# Nanobody substitutions against SecB from Azotobacter vinelandii

A methionine on a helix near the target's C-terminus stood out at this site, with both framework and loop residues of the starting nanobody gathered around it. The target was the protein-export protein SecB from Azotobacter vinelandii. All structures and binding changes described here were predicted by computation, and none was observed in an experiment.

Target sequence: MTEQASNGAAQDGQNAQFSLQRIYVRDLSFEAPKAPEIFRQDWKPSVQLDLNTRQKALDGGDFYEVVLSLSVTVKTGEEVAFIAEVQQAGIFLIKGLDAEAMGHTLGAFCPSLLFPYAREALDNLVVRGSFPALMLAPVNFDVLYAQELARMQAEGQASGTVQ

Starting nanobody (VHH): EVQLVESGGGLVQPGGSLTLSCAASGFDLDDHGLAWYRQAPGKKRELVAYINTGGSAKYMKSVKGRFTISRDNAKNSVYLQMNSLRAEDTAVYYCAAKKGFFKKFYWGQGTLVTVSS

The predicted pose of the binder on its target:
């Protein structure tokens, strides 16, 4: 009983290792800029979710911090009801993967492990703000990762110029 | 002032090697994903290589095994080692950086690489 219950790393990579060492919140914030007046309005929510991930190699490349950032803005009508944000982090020990597998693990698998913790934190904040529970839909990080890789194949778009 | 400045381009014979460098100023690269793109005359810009903040790299098929992207966070720089160069590698090469995987890239000015006898 030497590794996590991972089937995909067993072939040539018998020395492959994956272990979650620590999970923590780097940042957590909530604001309701139109309280208390917003509570008198009909609840017709529209939700905007902004999602981002980043990674940092720690001790010569075997340990990595992965951070999942979720930012949610909810409006009712045209009024902002609340803004909630979490930066959910984990420290992972990852050894024995080739470059493609490492990229996918850091960019998709690690964020997928962090997402339930981030979702729980956001949902709890929203309820503590006296708003209806948000219940964010599941996110398929494999699909998001693949889609962003495909977008990076495209030319640079009309983006801001570095000056 | 935020800048990415490429260097190391030039004329090289087929089969030769060249190292491109890109230095960042005005911000730290250590929390950025880094890429090299290239644009040949009359063609769309295409991704050559990407390296995430954790050091994992991905390459376009035509350069895999010949090109290596690397980062040196202490020098605030990203590199592209190009070996076994071919005429088809002739292009302006651009350095690019983004803070967070799903953000848009910031771009450098480009450096010309010409592979010809």
């Amino acid at each position: 009983m030497t590794e996590q219950a991972s089937n995909g790393a067993a072939q040539d990579g018998q020395n492959a290792q994956f272990s979650l060492q620590r999970i923590y919140v780097r940042d957590l914030s909530f604001e309701a800029p139109k309280a208390p007046e917003i509570f008198r309005q009909d609840w017709k929510p529209s939700v905007q979710l902004d999602l981002n991930t980043r990674q940092k190699a720690l001790d010569g490349g075997d340990f990595y911090e992965v951070v999942l950032s979720l930012s949610v803005t909810v409006k009712t009508g045209e009024e902002v009801a609340f803004i909630a944000e979490v930066q959910q982090a984990g420290i992972f020990l990852i050894k024995g993967l080739d470059a493609e597998a490492m990229g996918h693990t850091l960019g998709a698998f690690c964020p997928s492990l962090l997402f339930p913790y981030a979702r729980e934190a956001l949902d709890n904040l929203v309820v503590r703000g006296s708003f209806p529970a948000l219940m964010l839909a599941p996110v398929n990080f494999d699909v998001l990762y693949a889609q962003e890789l495909a977008r990076m194949q495209a030319e640079g778009q009309a983006s801001g110029t570095v000056q | 002032e935020v800048q990415l400045v490429e260097s190391g381009g030039g004329l090289v014979q087929p089969g030769g090697s060249l190292t491109l460098s890109c230095a960042a100023s005005g911000f730290d690269l250590d929390d950025h994903g880094l890429a090299w793109y290239r644009q040949a005359p009359g063609k769309k810009r295409e991704l050559v290589a990407y390296i995430n903040t954790g050091g994992s790299a991905k390459y376009m098929k035509s350069v895999k095994g010949r090109f290596t992207i690397s980062r040196d966070n202490a020098k605030n720089s990203v590199y592209l080692q190009m070996n076994s160069l071919r005429a088809e590698d002739t292009a302006v090469y651009y350095c690019a950086a983004k803070k967070g995987f799903f953000k848009k890239f910031y771009w450098g000015q480009g450096t010309l690489v010409t592979v010809s006898s």

Residues were numbered sequentially along each chain, without an antibody numbering scheme. The methionine, target M152, met binder Y37, L47, Y50, F101 and F105. In CDR3, F101 and F102 reached both its helix and a target strand around N52, while binder K98 paired with target E148. Each trial modified the working design, meaning the best design up to that point.

## Trial 1: G54A

Binder G54 in CDR2, which only grazed target Q55, A57 and Y64, became alanine. The substitution gave a predicted gain and was carried forward. A54 rested against target Y64, and binder K58 formed a salt bridge with target E100, although binder T53 stopped packing against target Q55. The added methyl group probably filled a small space beside the aromatic ring.

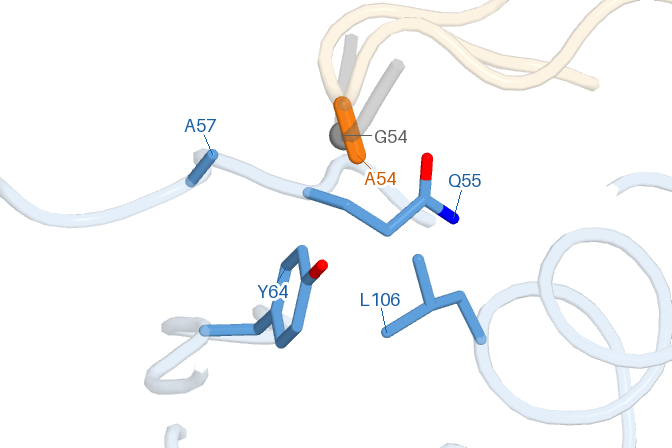
G54A is shown beside target Q55, A57, Y64 and L106, with the old residue in gray, the new one in orange and target residues in blue. Dashes in these pictures mark polar contacts in a single prediction; only those that persist from model to model count as bonds in the text.

## Trial 2: Y106M

Methionine replaced Y106, a CDR3 residue with no lasting target contact. Predicted binding was essentially unchanged, so tyrosine stayed. M106 did not engage the target either. The pose shifted, pairing binder D30 with target K56 but breaking the hydrogen bond from binder T53 to the target Q55 backbone. These changes may have offset each other.

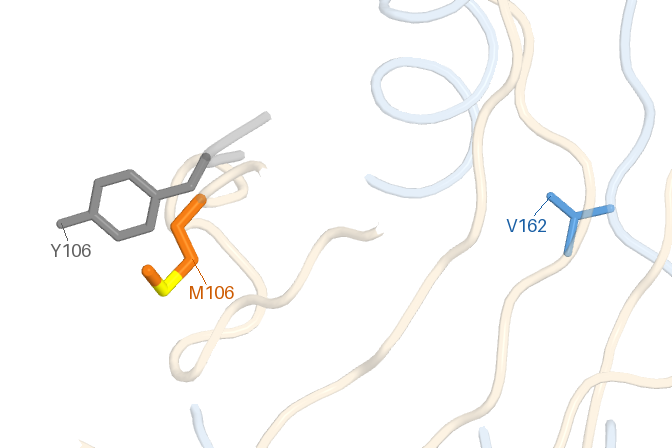
Y106M is shown with target V162.

## Trial 3: G100T

G100 in CDR3 lay at the edge of contact with target N52 and T53, and was changed to threonine. With neither a gain nor a loss predicted, the working design kept glycine. The T100 backbone hydrogen-bonded to target N52 in a shifted pose. Binder D31 reached target N52 and R54, while A54 left target Y64, so the nanobody seemed to have traded one set of contacts for another.

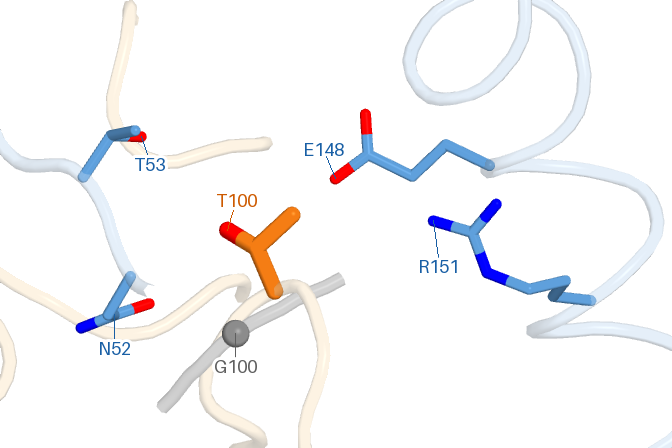
G100T is shown near target N52, T53, E148 and R151, with the old binder laid onto the new pose.

## Trial 4: K99D

This substitution reversed the charge of CDR3 residue K99, which had only brushed target N52. A predicted gain followed, and D99 joined the working design. It formed a salt bridge with target R54, and its backbone hydrogen-bonded to target N52 and R54. Placing an acid instead of a base near that arginine probably outweighed the lost packing between binder F101 and target M152.

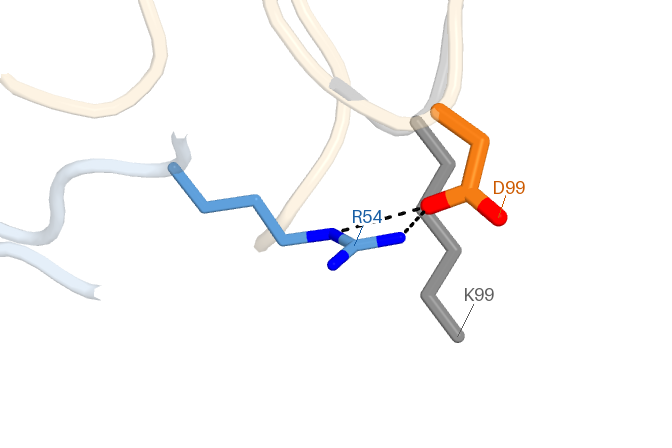
K99D is shown with target R54.

## Trial 5: D99E

Binder D99, with its salt bridge to target R54 and backbone bonds to N52 and R54, was lengthened to glutamate. The result was a predicted loss, and aspartate was retained. E99 kept the backbone bond to target N52 but lost both links to R54. Negative charge alone was apparently insufficient, as the extra methylene may have carried the carboxylate out of position.

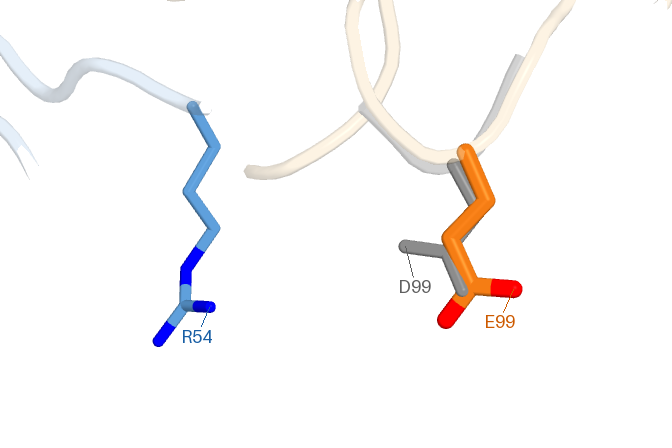
D99E is shown with target R54.

## Trial 6: K58Q

Glutamine replaced K58 in CDR2, which by this stage held no steady contact with the target. The predicted gain was slight, and the substitution was kept. Q58 hydrogen-bonded to target Y145 on the helix carrying M152. A neutral amide may have suited this partly hydrophobic surface better than a long, charged side chain.

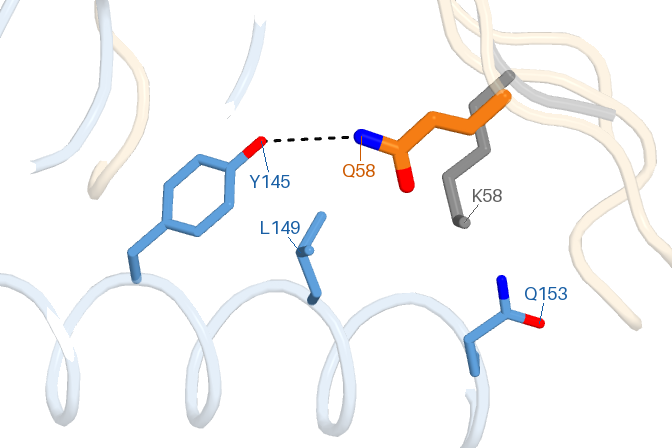
K58Q is shown beside target Y145, L149 and Q153.

## Trial 7: S56I and K103R

In CDR2, S56 had skimmed target A99, M102 and G103 and became isoleucine. In CDR3, K103 had leaned on target N52 and became arginine. Together they produced a large predicted gain, and both entered the working design.

I56 packed against target A99 and M102, a nonpolar patch on another helix. R103 kept the N52 contact and added a salt bridge with target D50, a hydrogen bond to the target L51 backbone, and a bond from its own backbone to target R151. Either hydrophobic burial or the new polar links could have helped, and this trial could not separate them.

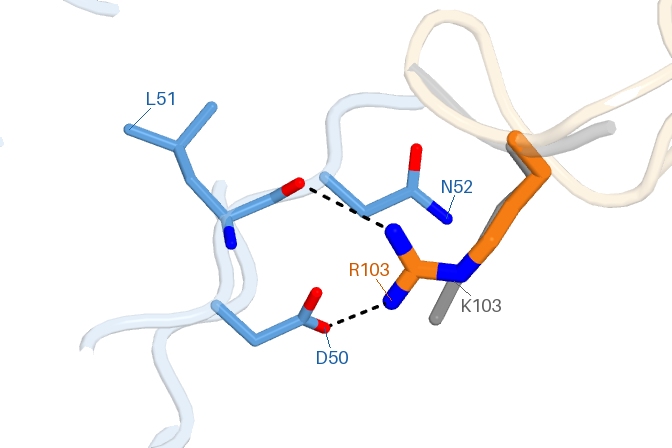
K103R is shown with target D50, L51 and N52.

## Trial 8: R103S

Binder R103, in contact with target D50, L51, N52 and R151, was shortened to serine. The prediction hardly moved, and arginine remained. S103 made only a hydrogen bond to target N52, while framework K44 picked up A158 and S159 in the target's tail. Either those contacts compensated, or arginine's network mattered less than it appeared to, which would point toward I56 as the source of the preceding gain.

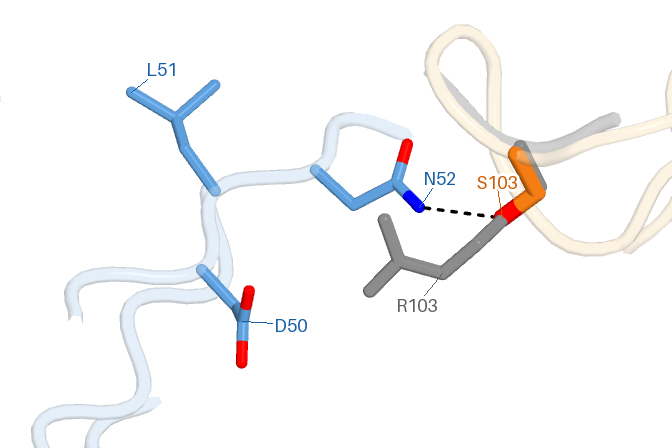
R103S is shown with target D50, L51 and N52.

## Trial 9: F102S

Serine replaced F102 in CDR3, which had lain against target strand residues L51, N52 and T53 and helix residues L144 and E148. A large predicted loss ruled the substitution out. S102 offered only a backbone hydrogen bond to target R151, and binder D99 lost its links to target N52 and R54. The ring probably filled the space between strand and helix and helped hold the surrounding loop in place.

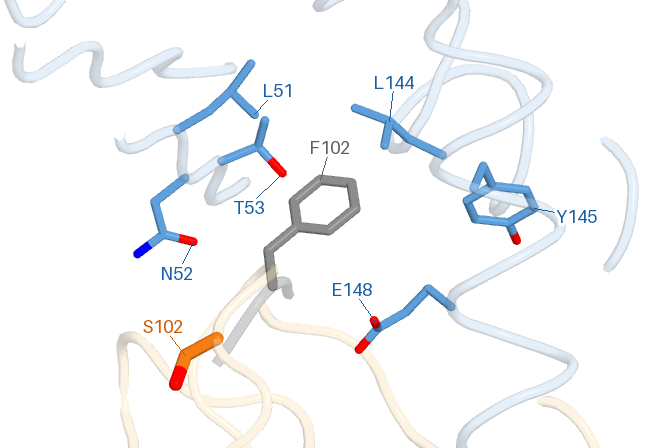
F102S is shown among target L51, N52, T53, L144, Y145 and E148.

## Trial 10: G100S and R103L

Binder G100, lightly touching target N52, T53 and R54, became serine, while R103, engaged with target D50, L51, N52 and R151, became leucine. The pair brought a large predicted loss, and neither was kept.

S100 and L103 made only backbone hydrogen bonds, to target N52 and R151 respectively. The pose shifted, binder D99 lost its salt bridge with target R54, and F101 lost its backbone pairing with target T53. Disturbance of CDR3 along the strand was a plausible cause. Neither substitution could be blamed alone, particularly as other single changes at both positions had been tolerated.

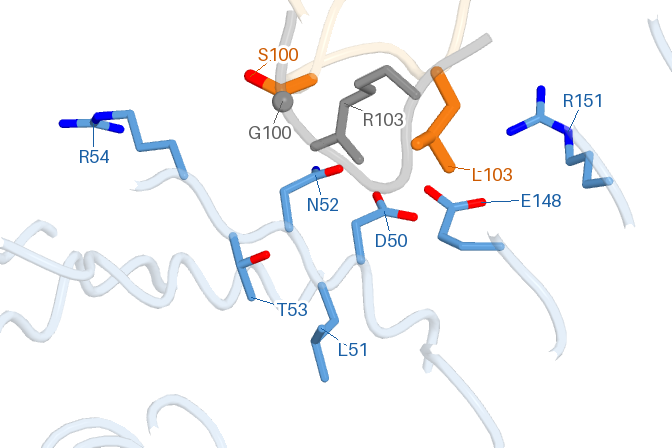
G100S and R103L are shown with target D50 through R54, E148 and R151.

## Trial 11: F105L

F105 in CDR3, which sat against target M152, was exchanged for leucine. Predicted binding stayed about level, leaving phenylalanine in the working design. L105 instead packed against target G160 and paired with the backbones of G160 and T161. New contacts with this tail may have balanced the lost M152 packing and the broken bond from binder Q58 to target Y145.

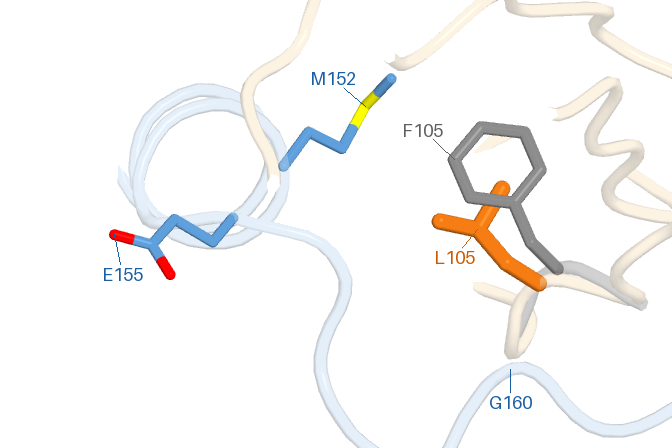
F105L is shown near target M152, E155 and G160.

## Trial 12: D30S

Serine replaced D30, a CDR1 residue without a persistent partner on the target. No appreciable change was predicted, and the substitution was set aside. S30 likewise found no partner. Some contacts rearranged elsewhere, but the position itself seemed too peripheral to matter much.

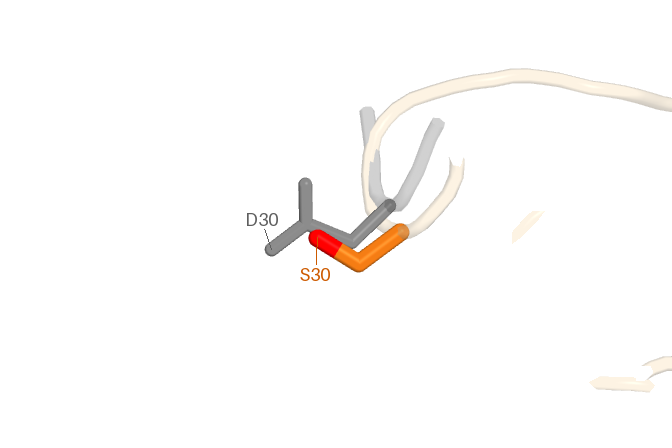
D30S is shown with no target residue close enough to be drawn.

## Trial 13: R103Y

Tyrosine took the place of binder R103, which had contacted target D50, L51, N52 and R151. The trial came out about even in predicted binding, so arginine stayed. Y103 retained only the packing against target N52. Binder D99 lost its salt bridge with target R54, but binder D31 formed one, perhaps compensating. As with serine, the bridge to target D50 appeared dispensable.

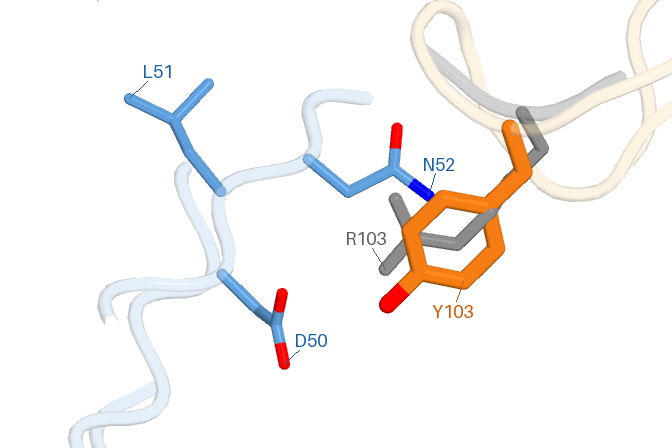
R103Y is shown with target D50, L51 and N52.

## Trial 14: F102G

Changing binder F102 to glycine removed the side chain that had nestled among target L51, N52, T53, L144 and E148. This caused a predicted loss, and phenylalanine was retained. G102 made only a backbone bond to target R151, while binder L47, Q58 and D99 lost contacts with target M152, Y145 and N52 respectively. The missing ring was again the likely cause, though the contacts did not explain why glycine cost less than serine.

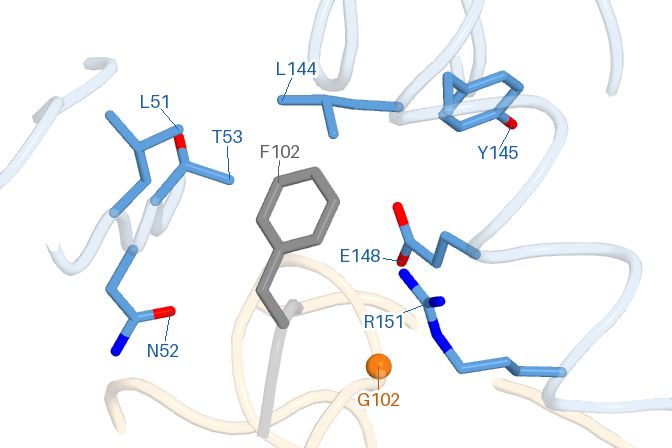
F102G is shown among target L51, N52, T53, L144, Y145, E148 and R151.

## G54A, S56I, K58Q, K99D and K103R combined

The best design was the one reached in trial 7. It showed a large predicted gain over the starting nanobody, and its interface was modelled with confidence.

Final sequence: EVQLVESGGGLVQPGGSLTLSCAASGFDLDDHGLAWYRQAPGKKRELVAYINTAGIAQYMKSVKGRFTISRDNAKNSVYLQMNSLRAEDTAVYYCAAKDGFFRKFYWGQGTLVTVSS

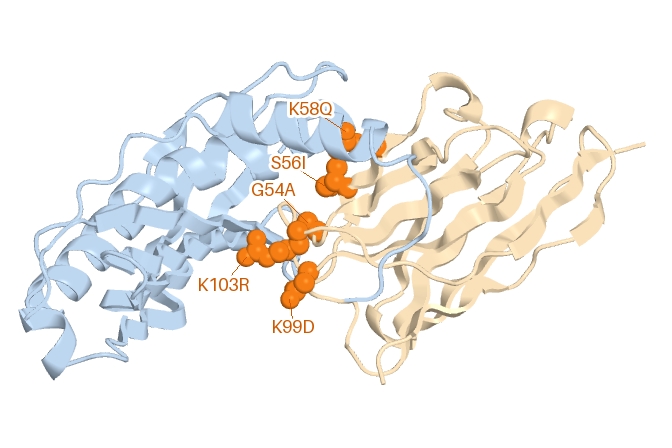
The whole final complex is shown with the target in pale blue, the binder in pale orange and the side chains that differ from the start as orange spheres.

The predictions favored a CDR3 that joined the target's N52 strand to its M152 helix. Binder F101 paired with the target T53 backbone and packed along the helix, though it was never varied. F102 spanned both elements, and its bulky ring was preferred over serine or glycine. At binder position 99, aspartate suited target R54 better than lysine or glutamate did.

In CDR2, the predictions favored a small nonpolar alanine at 54 against target Y64 and, slightly, a glutamine at 58 bonded to target Y145. Hydrophobic I56 against target A99 and M102 was favored together with R103, but was never tested alone. Binder Y37, L47 and Y50 around target M152, and K98 opposite target E148, supported the modelled interface without being varied.

Binder positions 30, 103, 105 and 106 tolerated the single substitutions tried, and extra contacts with the target's tail brought no net predicted gain. The changes to avoid, by these predictions, were removing the ring at 102, lengthening the acid at 99, and combining G100S with R103L. Each came with a loss of contacts between CDR3 and the target strand from N52 to R54.